Student: The target is a YwqK family antitoxin from Crocinitomicaceae, or possibly one domain of it. Where does the minibinder sit?

Target: MIAQGDINKVDSQGRKQGEWKKKYDNVKVFKYTGQFKDDKPYGKFTYFRENGTCEAIIHFSNDGKLGRSKMFHTSGYLMARGKYINQKKDSIWLYFDDRGTISYQENWENGKQHGQTVYYYQPREGKLPVARYEYYNKGVLNGEFKEYHENMKLKIEGNYKDGNLHGMVKHYHPNGKLKKICRYKYAVKHGFWIFYNEDGKKVGDKLFWEGKYLKGEARKKKVAEMKAADAK

Starting binder: MKTEREALDDLEVKLMSILPELFREYQELKKKLPAASFDDDNEGSRSDIRAQIKEIDKESEKIVFMIFAAIFSFSA

Tutor: Its two helices lie across strands rich in aromatic and charged side chains. All structures and binding effects here are computed, and none is measured.

Student: Should the first step, L33Q/D39T in the binder, be avoided?

Tutor: Yes, predicted binding drops. L33 only grazes target Y119 and E147, and D39 target K180. Such light contacts don't explain why the variant has no reliable pose.

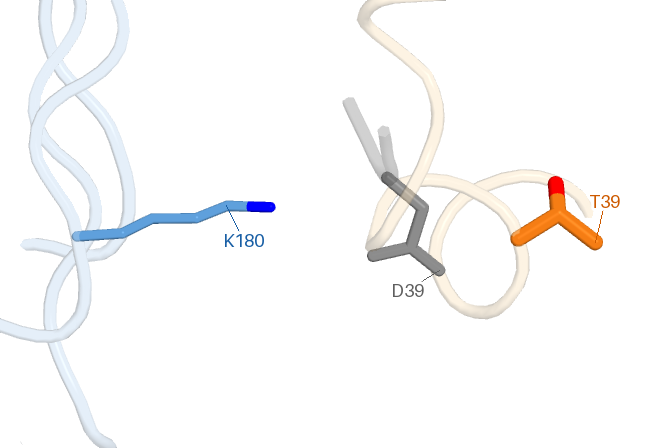
D39T near target K180, overlaid on the parent's pose, with the old side chain gray, the new orange and target residues blue. The close-ups each come from a single predicted structure, whose polar contacts are dashed; the text follows the consensus of the predictions, so the two can differ.

Student: Does E6D/R50N/F68A impair binding?

Tutor: Yes, severely, in the prediction, and no pose is dependable. E6 has no steady partner, but R50 pairs with target E134 and hydrogen-bonds to Y160, while F68 rests on target F60, Y84 and Q87. Shortening either could remove support.

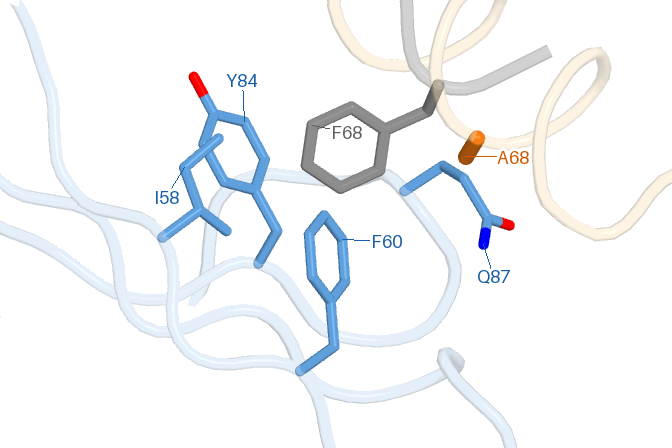
F68A with target I58, F60, Y84 and Q87.

Student: Does F23W/F68L compromise binding relative to the parent sequence?

Tutor: Yes, it is predicted to be far worse, with an uncertain pose. F23 nestles among target M71, A80, W93 and Y95. Tryptophan may be too bulky there, or leucine may fit position 68 poorly.

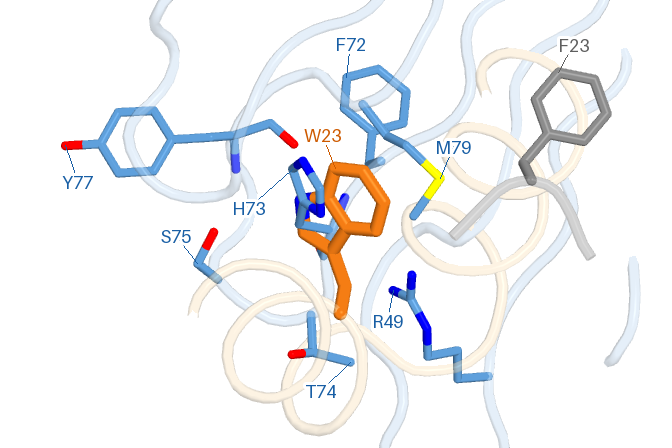
F23W overlaid on the parent's pose, with target F72, H73, Y77 and M79.

Student: How does D10W/R50M change binding?

Tutor: It erodes predicted binding and leaves the pose unresolved. D10 has no steady contact, while methionine cannot make R50's salt bridge to target E134. That loss may matter, though tryptophan could also be responsible.

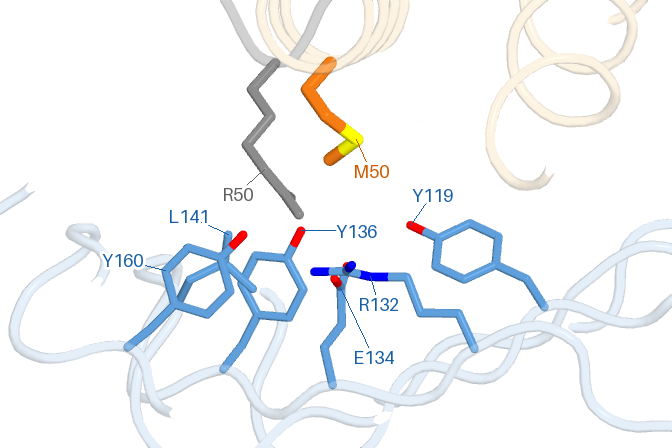
R50M with target R132, E134, L141 and Y160.

Student: Should I71M/F72A be avoided?

Tutor: No, it boosts predicted binding and becomes the parent sequence. Binder M71 keeps isoleucine's contacts with target F36, P41 and F60 and adds F45, plausibly because a flexible chain reaches further among the rings. A72 gives up packing on target P41 and G64, and binder F68 leaves target Y84.

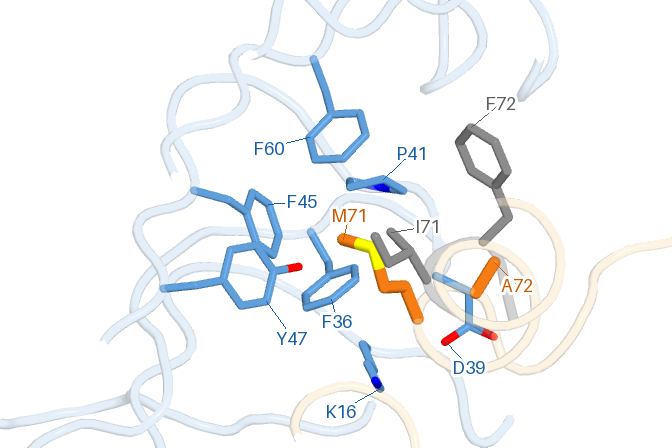
I71M/F72A with target F36, P41, F45 and F60.

Student: Does R5Q/D41E impair binding?

Tutor: No, modelled binding is about the same, so the parent stays. Q5 trades arginine's contacts with target G14, K16 and D39 for packing on W20. E41 loses a salt bridge to target K189. These exchanges seem tolerable.

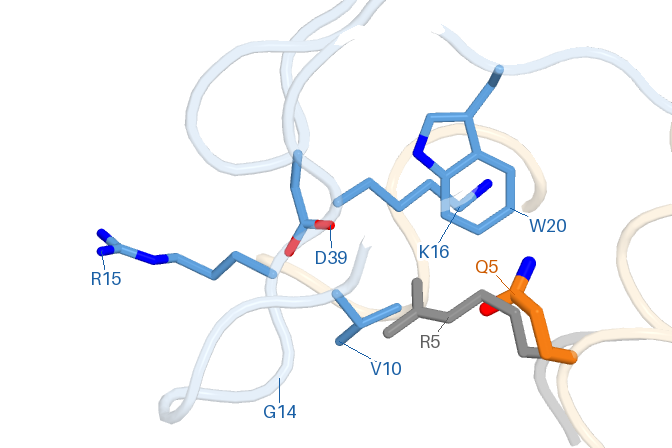
R5Q with target G14, K16, W20 and D39.

Student: Does D9E/M16I compromise binding?

Tutor: Yes, heavily, by prediction, with no trustworthy pose. D9 pairs with target K16, and binder M16 lies against target Y47. Both swaps preserve chemical character, so length or branching may be the problem.

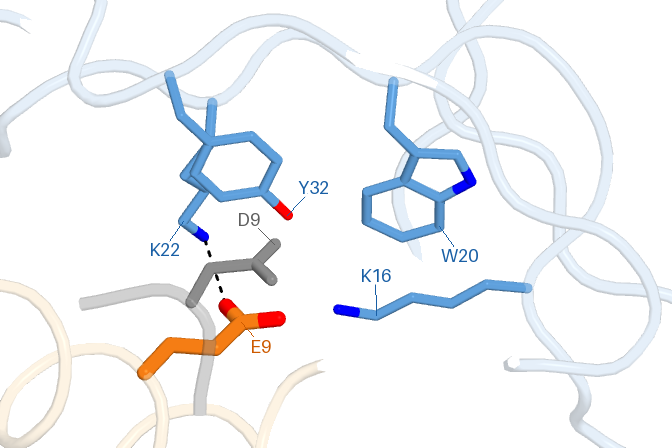
D9E with target K16, W20, K22 and Y32.

Student: What does Q27N/F65V do to binding?

Tutor: It boosts computed binding and is carried forward. The shorter N27 loses a hydrogen bond to target M79's backbone, keeps the one to F96's, and gains one to Y104, which may suit it better. Position 65 merely brushes target Q87 either way.

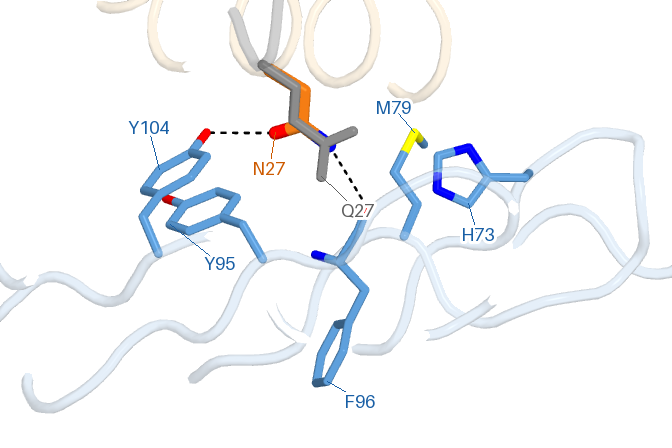
Q27N with target M79, Y95, F96 and Y104.

Student: Should L19V/V64L be avoided?

Tutor: Yes, predicted binding drops sharply and the pose becomes unreliable. L19 touches target M71, and V64 target Y84 and Q87. Shrinking one and enlarging the other may spoil a close fit.

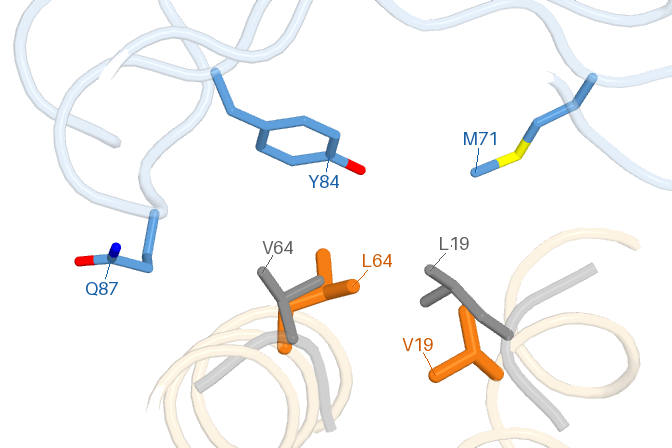
L19V/V64L with target M71, Y84 and Q87.

Student: Does Y26R/N27Q impair binding?

Tutor: No, predicted binding holds about level, and the parent stays. R26 replaces tyrosine's packing with a salt bridge to target E106 and a hydrogen bond to Y104, though it nears the positive K89. Q27 loses asparagine's bond to target Y104, so gains and losses may cancel.

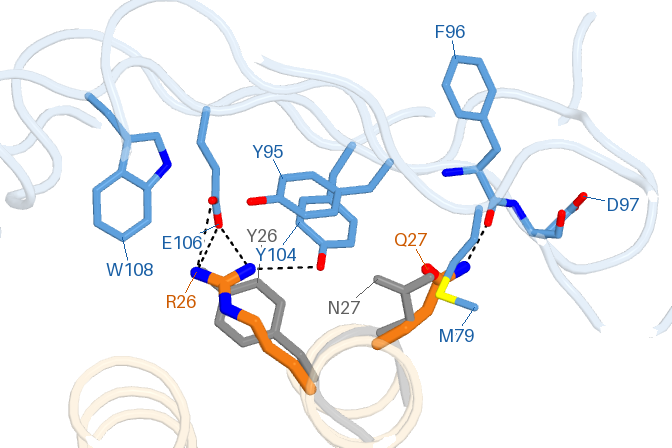
Y26R/N27Q with target Y95, F96, Y104 and E106.

Student: Does R5W/V13Y compromise binding?

Tutor: Yes, the prediction is worse. W5 packs on target V10 and G14 but loses arginine's hydrogen bond and salt bridge. Y13 leaves target Y32 and bonds to Y24 and the F48 backbone. Since glutamine was tolerated at 5, bulk seems a likelier cause than lost charge.

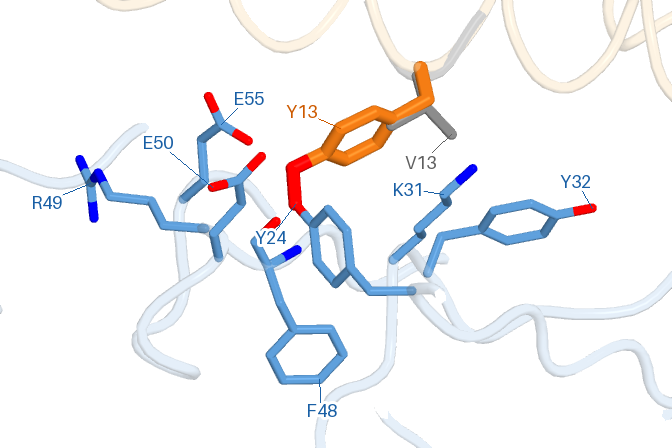
V13Y with target Y24, K31, Y32 and F48.

Student: Explain how S17N/M71R changes binding.

Tutor: It greatly erodes predicted binding. Position 17 hardly meets the target either way. R71 hydrogen-bonds to target Y47 but abandons F36, F45 and F60, probably because a charge is ill suited to that greasy pocket.

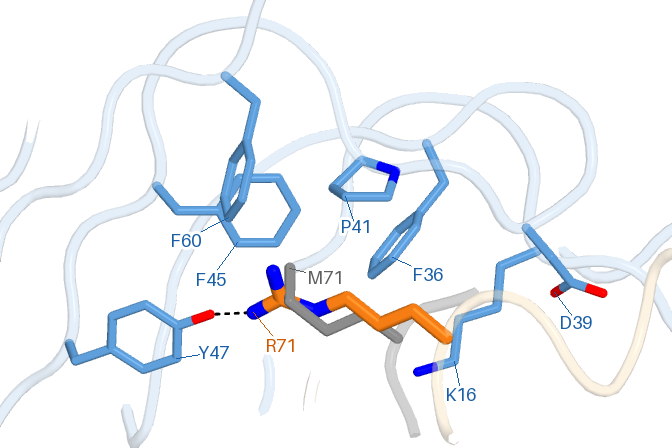
M71R with target F36, F45, Y47 and F60.

Student: Should E61Q/F68M/A72Q be avoided?

Tutor: No, predicted binding improves, giving a new parent sequence. Q61 hydrogen-bonds to target Q87's backbone and packs on K88, which glutamate only skimmed. M68 retains target F60 and Q87, and Q72 restores contact with target P41. Binder M71's backbone also bonds to target K16. No single swap can take the credit.

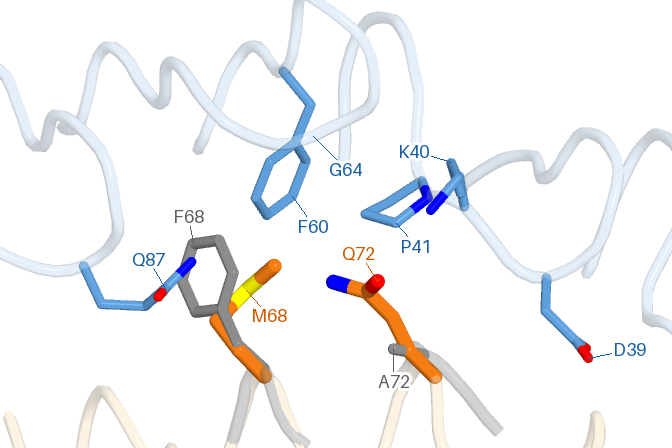
F68M/A72Q with target P41, F60 and Q87.

Student: Does D9A/M16L/L19R impair binding?

Tutor: Yes, the predicted loss is large, and no pose is convincing. Alanine cannot pair with target K16, leucine alters the shape facing Y47, and arginine brings charge to a nonpolar contact with target M71. Any could contribute.

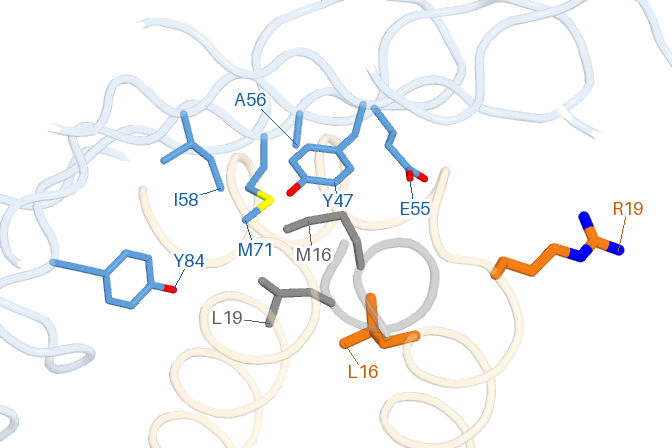
M16L/L19R overlaid on the parent's pose, with target Y47, I58 and M71.

Student: Does M16A/L33H compromise binding?

Tutor: Yes, it is computed to be much worse, again without a reliable pose. In the parent, M16 packs on target Y47 and L33 on target Y119. Each replacement of M16 has accompanied a steep fall, suggesting its long, unbranched chain matters, but none came alone.

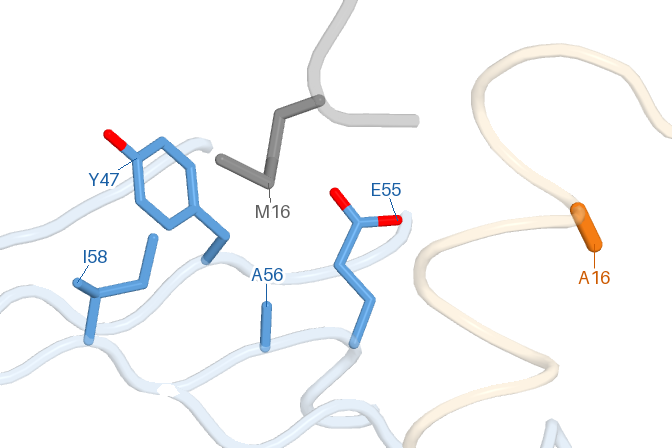
M16A overlaid on the parent's pose, with target Y47, E55, A56 and I58.

Student: How does E12W/M71W affect binding?

Tutor: It leaves predicted binding roughly as is, and the parent stays. W12 gives up a hydrogen bond to target Y47 and occupies the pocket of F36, P41, F45 and F60. W71 shifts to target K40, P41 and G64. Apparently either helix can fill that pocket.

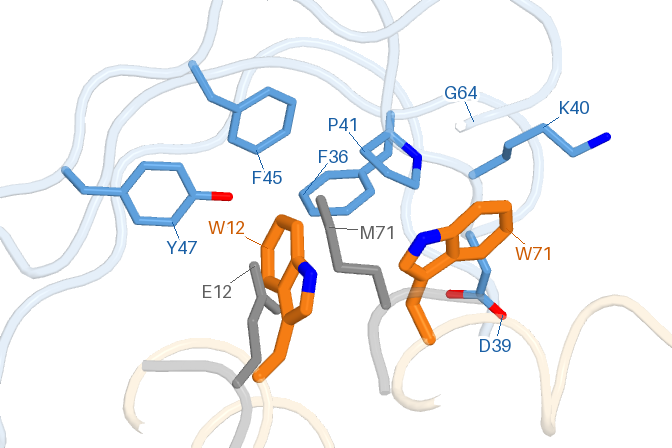
E12W/M71W with target F36, P41, F45 and G64.

Student: Should Y26R/P34F be avoided?

Tutor: No, it boosts predicted binding and is kept. R26 again engages target E106 and Y104. Where proline touched only target Y119, F34 also spreads over Y121, A131, R132 and E147, although binder D57 leaves target W108. That broader packing plausibly helps, but neither swap appears alone.

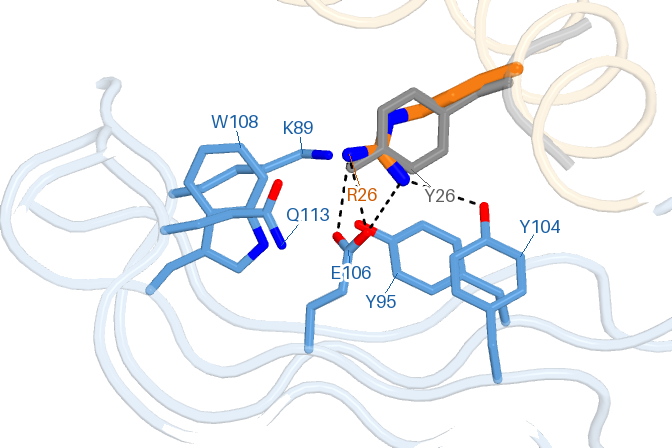
Y26R with target K89, Y104 and E106.

Student: Does E4K/F23N impair binding?

Tutor: No, predicted binding is largely intact, and the parent stays. Position 4 has no steady contact either way. N23 keeps target M71, M79 and Y95 but loses A80, K89 and W93. Binder P20 gains target M79, while L19 leaves target M71. The contacts don't explain why losing the ring costs so little.

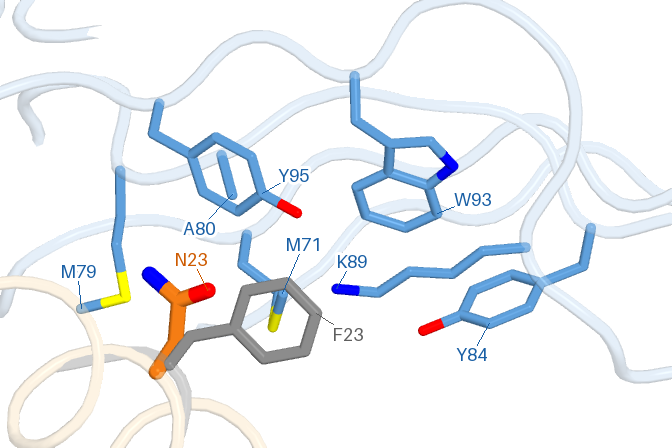
F23N with target M71, M79, W93 and Y95.

Student: Which design is best overall, and what does this target want?

Tutor: The one reached with Y26R/P34F, predicted to bind far better than the start, with a confident interface.

Final binder: MKTEREALDDLEVKLMSILPELFRERNELKKKLFAASFDDDNEGSRSDIRAQIKEIDKESQKIVVMIMAAMQSFSA

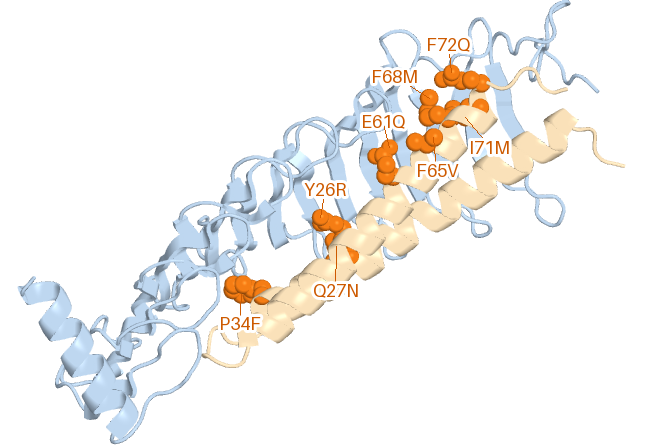
The final complex, target pale blue and binder pale orange, with side chains that differ from the start as orange spheres.

Tutor: The predictions favor nonpolar filling of the target's F36, F45 and F60 pocket, here by binder M71, with M68 nearby. They also favor a broad ring at binder 34 against target Y119 and Y121, methionine at 16 against Y47, leucine at 19 and valine at 64.

Polar contacts complete the modelled interface: binder D9 with target K16, N27 with F96 and Y104, R26 and K30 with E106, and Q61 with Q87. Keeping R50 also looks prudent.

The predictions discourage charge at binder 71, replacing M16, and added bulk at 5, 13, 23 or 64. Every swap came with others, so each preference remains an inference.